How does a binder grip a helical surface where greasy side chains lie among charges of both signs? It must cover the nonpolar patches without stranding a charge away from water or a partner. That is the problem posed by this bacterial protein of the carboxymuconolactone decarboxylase family, whose sequence here may be a single domain.

Target: MDTKMKELIAVGASVTANCVPCLKFHFAKAQEAGASEDEVREAVRVGRMVRKGAAGKWDEEAKSIIGQQMNSDSVSTGTNRDSAYFRA

The binder is a nanobody, numbered sequentially along its chain rather than by an antibody scheme.

Starting design: QVQLQESGGGLVQAGGSLRLSCAVSGSIFSALTVGWYRQAPGKQREFVASIDDDGNTYYRDSVKGRFTISRDNAKNTVYLQMNSLKPEDTAVYYCNAVNFSLITEEDLRSYWGQGTQVTVSS

Structure prediction before any mutation:
Amino acid sequence: MDTKMKELIAVGASVTANCVPCLKFHFAKAQEAGASEDEVREAVRVGRMVRKGAAGKWDEEAKSIIGQQMNSDSVSTGTNRDSAYFRA
Amino acid sequence: QVQLQESGGGLVQAGGSLRLSCAVSGSIFSALTVGWYRQAPGKQREFVASIDDDGNTYYRDSVKGRFTISRDNAKNTVYLQMNSLKPEDTAVYYCNAVNFSLITEEDLRSYWGQGTQVTVSS
């Protein structure tokens, strides 16, 4: 795998990982290695696509857990509660 | 709100030198990565050089040793010193700025100047 391809992969990975210092560095290194503007921006888009997909999976899992706990805790009988006091 | 104005282009003989300037107006110049790109007729725009907010510099291989990018934060200006110019350096040179700090919010945004012509005659 040549240096250009390695840096483009690193650009996408940096975006997925939310690492701004990583992105800044690898974006520039990819261009230095001969990546076109289109290639570098496409690597960013791929990284964002993966991040969005991962975030969606996380949100669905979290919603299922929180929903189960909320249904269990919020036996909706008109009980008054403060938002922070379910455990306190 | 970031505006970029290039200057310093012109006609020069092969072996000559030019210095391009990119004046950046708007807030946060010190947080920007600023670079130069060039586009010859019928070709894709290509990376030339960039300087990040920490002062690290990056160059296309074909210009290393001939071109030097620098920044002056007091003047909000980035310079491209172009020495030993060759006819293949003939292009419109564009200044570009990116604020990588905003990527966590939305898409990566960049700002472009209008370009300055550099013509190198043999």
């Amino acid at each position: 795998m040549d240096t250009k391809m390695k840096e483009l992969i690193a650009v996408g990975a940096s975006v997925t990982a939310n690492c701004v210092p990583c992105l800044k560095f690898h974006f520039a290194k990819a261009q230095e290695a001969g990546a076109s503007e289109d290639e570098v921006r496409e690597a960013v888009r791929v990284g964002r696509m993966v991040r969005k997909g991962a975030a969606g999976k996380w949100d669905e899992e979290a919603k299922s857990i929180i929903g189960q706990q909320m249904n269990s805790d919020s036996v909706s009988t008109g009980t008054n509660r403060d938002s922070a006091y379910f455990r306190a | 709100q970031v505006q970029l104005q290039e200057s310093g282009g012109g006609l020069v003989q092969a072996g000559g030198s030019l210095r391009l300037s990119c004046a950046v107006s708007g807030s946060i110049f010190s947080a920007l990565t600023v670079g130069w790109y060039r586009q010859a007729p019928g070709k894709q725009r290509e990376f030339v050089a960039s300087i990040d907010d920490d002062g690290n510099t990056y160059y296309r291989d074909s210009v290393k040793g001939r071109f030097t990018i620098s920044r002056d934060n007091a003047k909000n200006t980035v310079y491209l010193q172009m020495n030993s110019l060759k006819p293949e350096d003939t292009a419109v040179y564009y200044c570009n700025a990116v604020n990588f700090s905003l990527i966590t919010e939305e898409d990566l945004r960049s700002y472009w100047g209008q370009g300055t012509q550099v013509t190198v005659s043999s």

All structures and binding changes here are computed, not measured in the lab. Each candidate carries one or more binder substitutions and is compared with the current lead, initially the starting design.

Problem: Assess whether V98Y, in CDR3, is likely to gain or lose affinity for the target.

Solution: It is likely to lose a great deal. V98 has no steady target contact, and the tyrosine candidate cannot be docked with confidence, so contacts do not explain the loss.

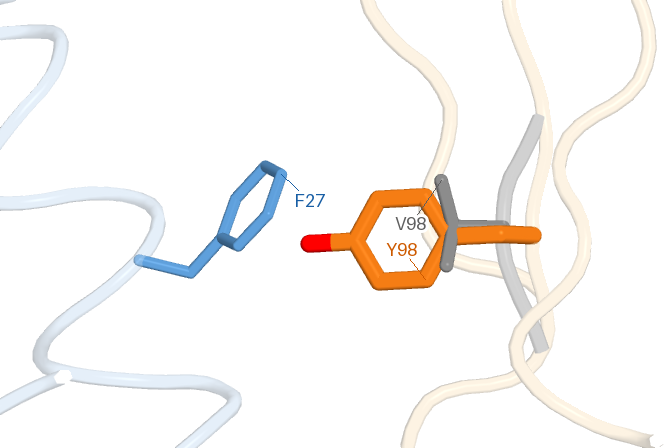
V98Y overlaid on the earlier pose near target F27, with the old side chain gray, the new one orange and target residues blue. Here and below, any dashes link polar atoms that lie close in one sampled model; the discussion ignores those that don't recur across predictions.

Problem: True or false: S50R in CDR2 with F100Q in CDR3 changes predicted binding very little.

Solution: False; predicted binding deteriorates sharply. S50 only grazes target A28, while F100 rests against target L23, K24 and F27. No reliable pose remains. Glutamine may be too polar for that patch, though the bulky arginine could also be responsible.

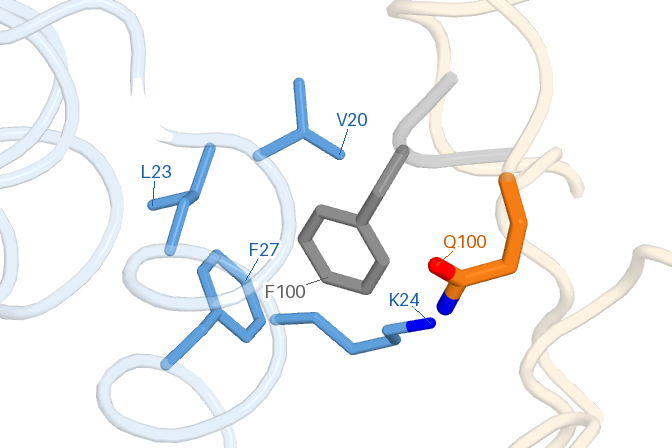
F100Q overlaid on the earlier pose, with target V20, L23, K24 and F27.

Problem: True or false: relative to the current lead, S50T with F100Y would favor binding.

Solution: False; the pair is predicted to disfavor it strongly, and the pose becomes uncertain. Threonine adds just a methyl beside target A28, and tyrosine a hydroxyl to the ring on target L23, K24 and F27. Either site may be a tight fit.

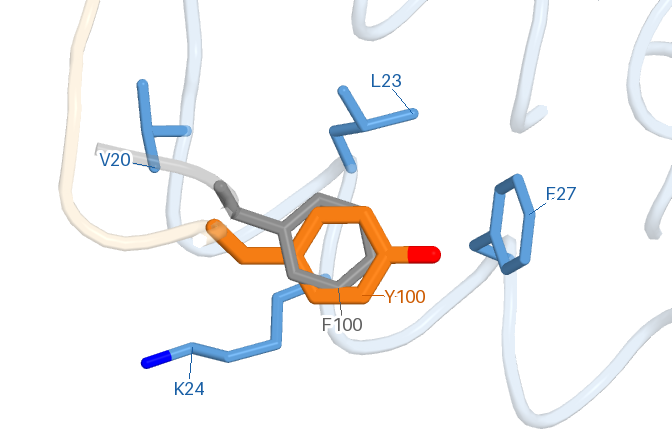
F100Y overlaid on the earlier pose, with target V20, L23, K24 and F27.

Problem: What is the expected binding outcome of D53Y, Y58D and Y59R, all in CDR2?

Solution: Greatly diminished binding is expected, with no dependable pose. In the lead, D53 forms a salt bridge with target K24, Y58 lies across target A28, K29 and E32, and the backbone of Y59 hydrogen-bonds to E32. Losing the bridge or placing aspartate near E32 could each be costly.

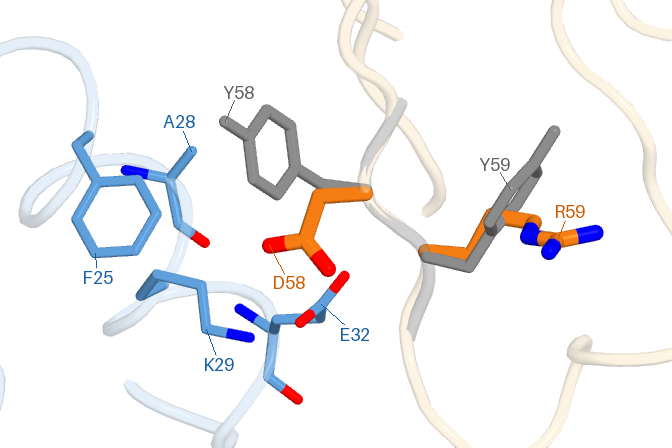
Y58D and Y59R overlaid on the earlier pose, with target F25, A28, K29 and E32.

Problem: Is the CDR3 substitution R109D likely to gain or lose affinity?

Solution: It is predicted to lose heavily. R109 makes no lasting target contact, yet reversing its charge leaves the binder without a convincing placement. The contacts offer no reason.

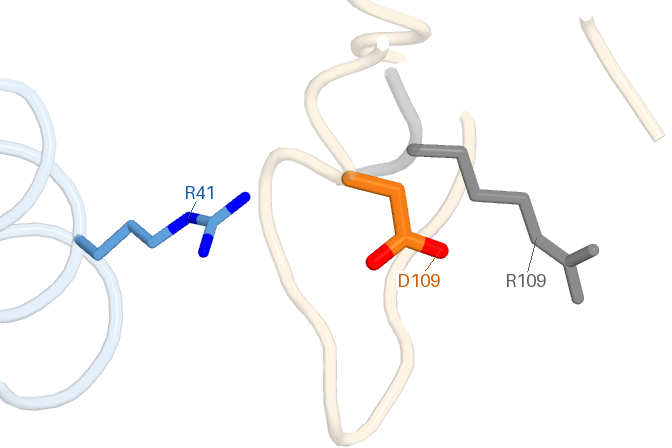
R109D, with target R41.

Problem: True or false: A31I in CDR1 with R109P leaves predicted binding nearly unchanged.

Solution: False; it falls steeply. Neither original residue touches the target consistently, and the candidate's pose is unreliable. An altered loop shape is one possible cause.

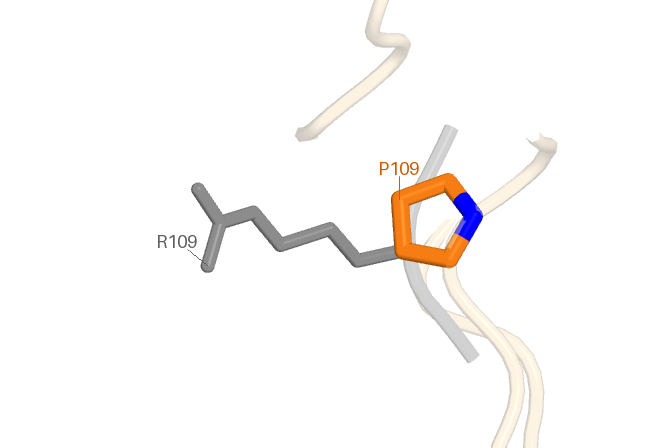
R109P, with no target residue close enough to be drawn.

Problem: True or false: Y58I, F100M and the CDR3 substitution S110Q together would favor binding.

Solution: False; modelled binding is far weaker, with no trustworthy pose. The candidate removes both the ring on target A28, K29 and E32 and the ring on L23, K24 and F27. It also replaces the serine that hydrogen-bonds to target R41, so no single cause stands out.

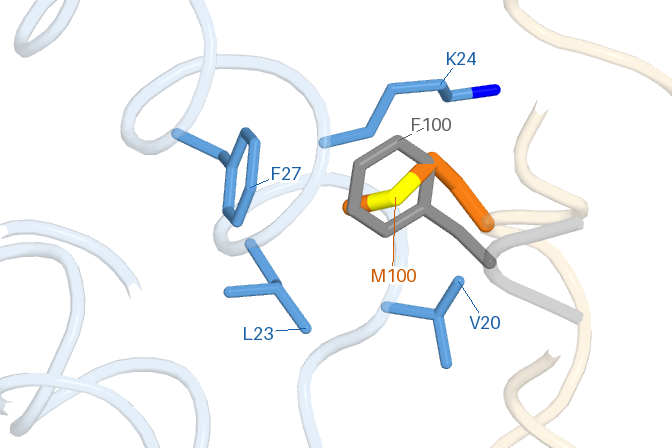
F100M overlaid on the earlier pose, with target V20, L23, K24 and F27.

Problem: What binding outcome is expected from Y59T with F100L?

Solution: Diminished binding is predicted. L100 still meets target L23, K24 and F27, but T59 only brushes target E32, where Y59 made a backbone hydrogen bond. The missing bond could matter, as could leucine's smaller surface.

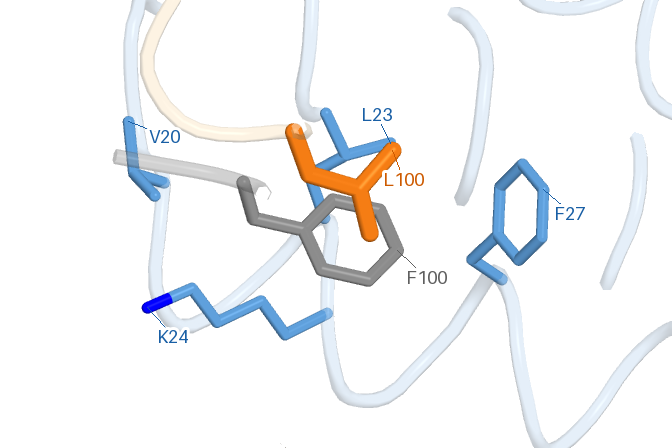
F100L, with target V20, L23, K24 and F27.

Problem: Assess whether T104G, E106D and R109D, all in CDR3, are likely to gain or lose affinity.

Solution: A large loss is predicted, and the docking is uncertain. T104 and R109 lack steady contacts, and E106 only skims target R48. R109D is similarly damaging alone, so we learn little about the other two substitutions.

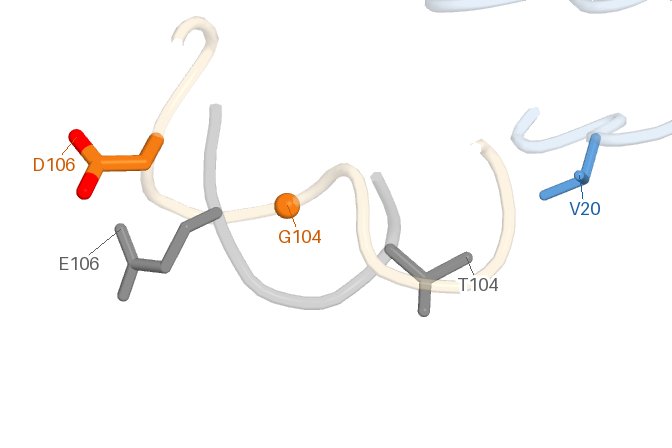
T104G and E106D overlaid on the earlier pose, with target V20.

Problem: True or false: A31E, E106D and R109A together change predicted binding very little.

Solution: False; it deteriorates severely, and no credible pose emerges. Of the original residues, only E106 even grazes the target, at R48. Every candidate lacking R109 so far fares badly, which suggests an indirect role for that arginine.

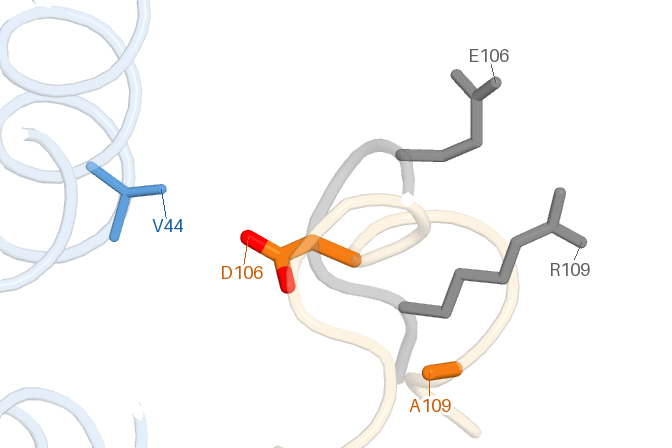
E106D and R109A overlaid on the earlier pose, with target V44.

Problem: True or false: relative to the current lead, Y58K would favor binding.

Solution: False; it is predicted to disfavor binding strongly, leaving the pose in doubt. Lysine could in principle pair with target E32, but it would also approach target K29 and give up the broad ring covering these residues and A28. The tyrosine's packing appears to matter.

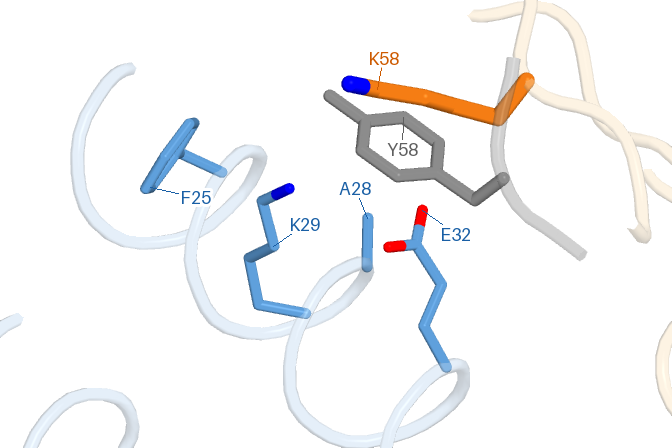
Y58K, with target F25, A28, K29 and E32.

Problem: What is the expected binding outcome of S110E?

Solution: Much weaker binding is expected, without a secure pose. S110 hydrogen-bonds to target R41, so glutamate might seem a natural partner. However, target E37 is also nearby, and a longer, acidic side chain may be repelled or crowded.

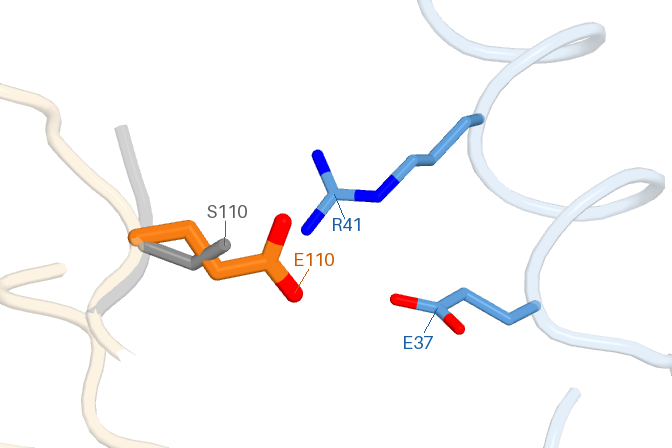
S110E overlaid on the earlier pose, with target E37 and R41.

Problem: Is Y59L likely to gain or lose affinity?

Solution: Neither; predicted affinity roughly holds, and the lead stays as it is. L59 keeps the backbone hydrogen bond to target E32. A main-chain contact can survive a new side chain, although its loss in the Y59T and F100L candidate shows that this is not guaranteed.

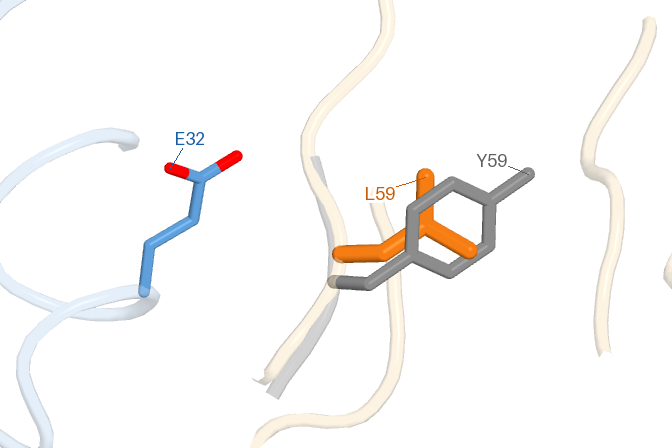
Y59L, with target E32.

Problem: True or false: F100R changes predicted binding very little.

Solution: False; it drops drastically, and the binder cannot be placed reliably. Arginine brings a positive charge to the nonpolar patch of target L23 and F27, beside the positive K24. Tested alone, it supports the inference that this site prefers phenylalanine's uncharged ring.

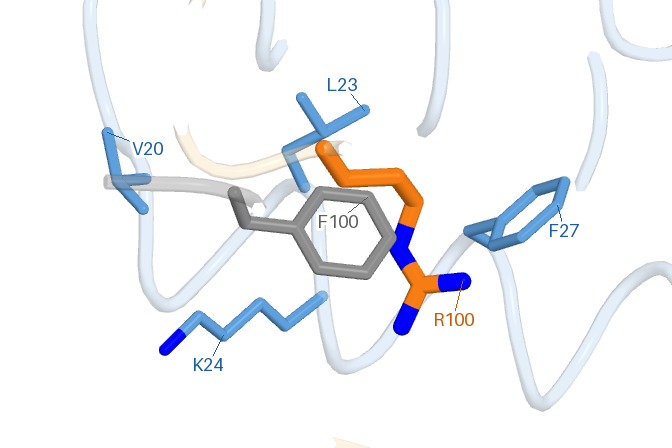
F100R, with target V20, L23, K24 and F27.

Problem: True or false: relative to the current lead, V98Y with S110P would favor binding.

Solution: True, by prediction, and this candidate becomes the current lead. Y98 packs against target F27, where valine had no steady contact. P110 trades serine's hydrogen bond for packing on target R41, while binder R109 comes close to that like charge. Since V98Y alone is strongly unfavorable, proline evidently changes its context, perhaps by stiffening CDR3. Proline is not tested alone.

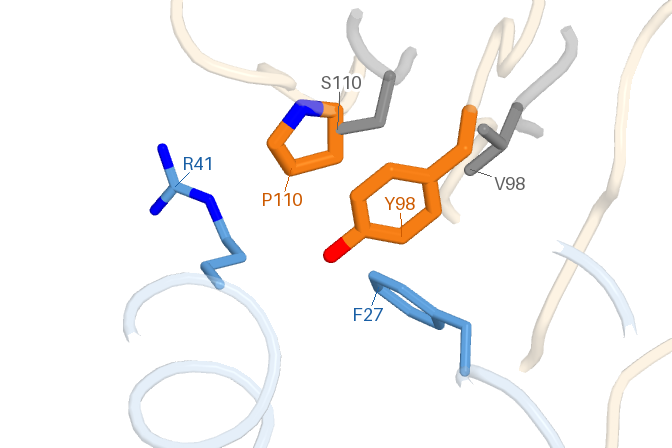
V98Y and S110P, with target F27 and R41.

Problem: What is the expected binding outcome of D54G, in CDR2?

Solution: Improved binding is predicted, and G54 joins Y98 and P110 in the current lead. D54's salt bridge with target K24 disappears, and binder L108 stops packing on target F27, so the contacts do not explain the gain. Glycine may ease the CDR2 turn, with the neighboring D53 sufficient to pair with K24.

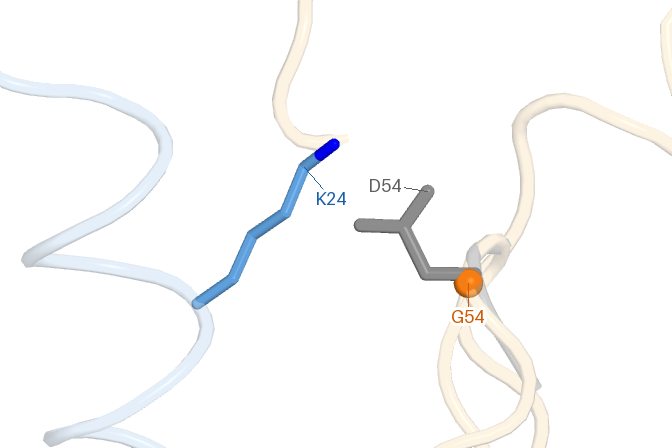
D54G, with target K24.

Problem: Assess whether Y58W with the CDR3 substitution D107S is likely to gain or lose affinity.

Solution: It is likely to lose substantially, so neither substitution is kept. Y58 in this lead reaches target F25, A28, K29 and E32, but the larger tryptophan retains only A28 and E32. S107 also loses aspartate's light touch on target R48. Poorer ring fit and the missing charge could both contribute.

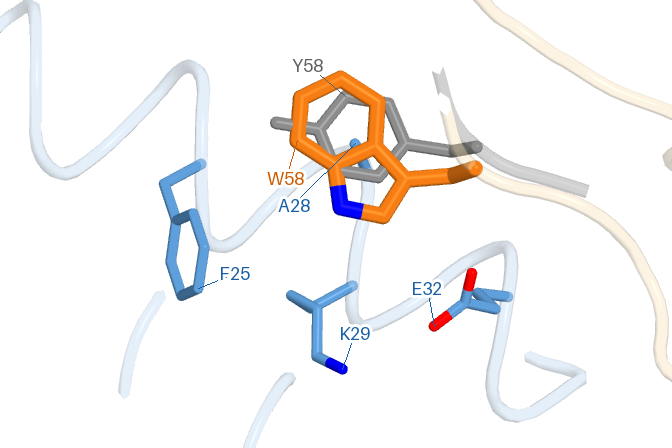
Y58W, with target F25, A28, K29 and E32.

Problem: True or false: Y98R, T104N and L108Y, all in CDR3, change predicted binding very little.

Solution: False; predicted binding improves, and all three are carried forward. R98 still packs on target F27 and turns tyrosine's hydrogen bond to target E37 into a salt bridge, while the binder's framework R45 loses its own bridge to E37. N104 makes a backbone hydrogen bond to target R48, which threonine only grazed, as binder I103 loses one. Y108 gives up leucine's backbone bond to target R41 but packs on target L23 as well as V44. Binder E106 also settles against target R45, and D107 against target R41 and V44. The loop seems to seat itself better as a whole, and no single substitution can take the credit.

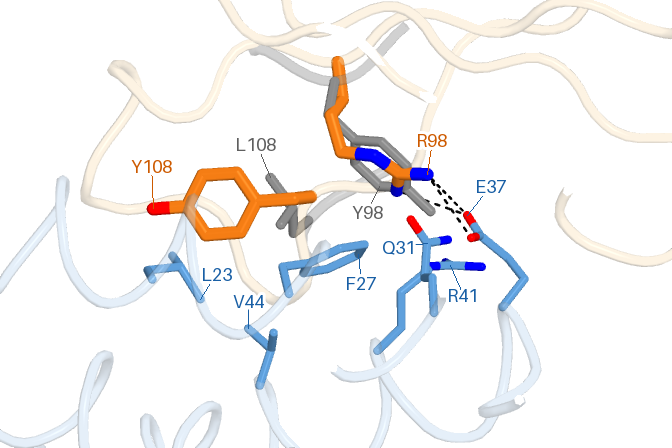
Y98R and L108Y, with target L23, F27, Q31, E37, R41 and V44.

This last candidate is the best overall. It differs from the start by D54G, V98R, T104N, L108Y and S110P, and is predicted to bind far better, with a confidently modelled interface.

Final design: QVQLQESGGGLVQAGGSLRLSCAVSGSIFSALTVGWYRQAPGKQREFVASIDDGGNTYYRDSVKGRFTISRDNAKNTVYLQMNSLKPEDTAVYYCNARNFSLINEEDYRPYWGQGTQVTVSS

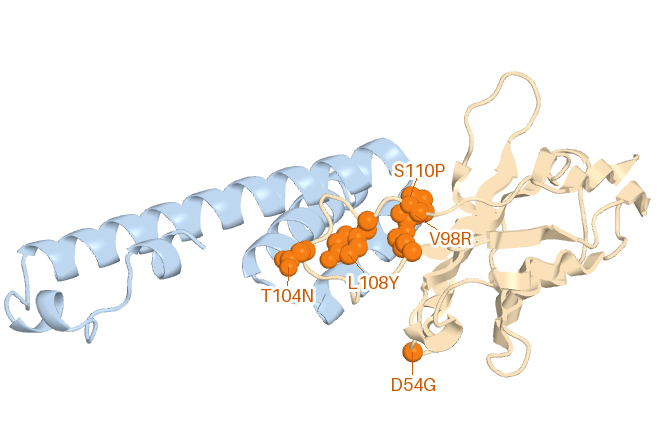
The final complex, with the target pale blue, the binder pale orange and side chains that differ from the start as orange spheres.

What does this target want? The predictions favor nonpolar cover for its L23, F27 and V44, supplied by phenylalanine at binder position 100 and, in the best combination, tyrosine at 108. They favor tyrosine at 58, lying across target F25, A28, K29 and E32. Binder position 59 contributes through its backbone and accepts leucine, while framework Y37 and F47 meet target Q31, and W112 rests on target E37.

Around that packing, the favored model matches charges: binder D53 with target K24, binder R98 with target E37, and binder D107 with target R41 and R45. Backbone hydrogen bonds from binder 104 and 105 hold target R48. Glycine is favored at 54, and proline at 110 alongside a large residue at 98.

The predictions disfavor a positive charge at 58 or 100, glutamate at 110, and tyrosine at 98 while 110 remains serine. They also argue for keeping R109, despite its closeness to target R41. A possible salt bridge appears not to be reason enough for a substitution here, and CDR3 changes are best judged together.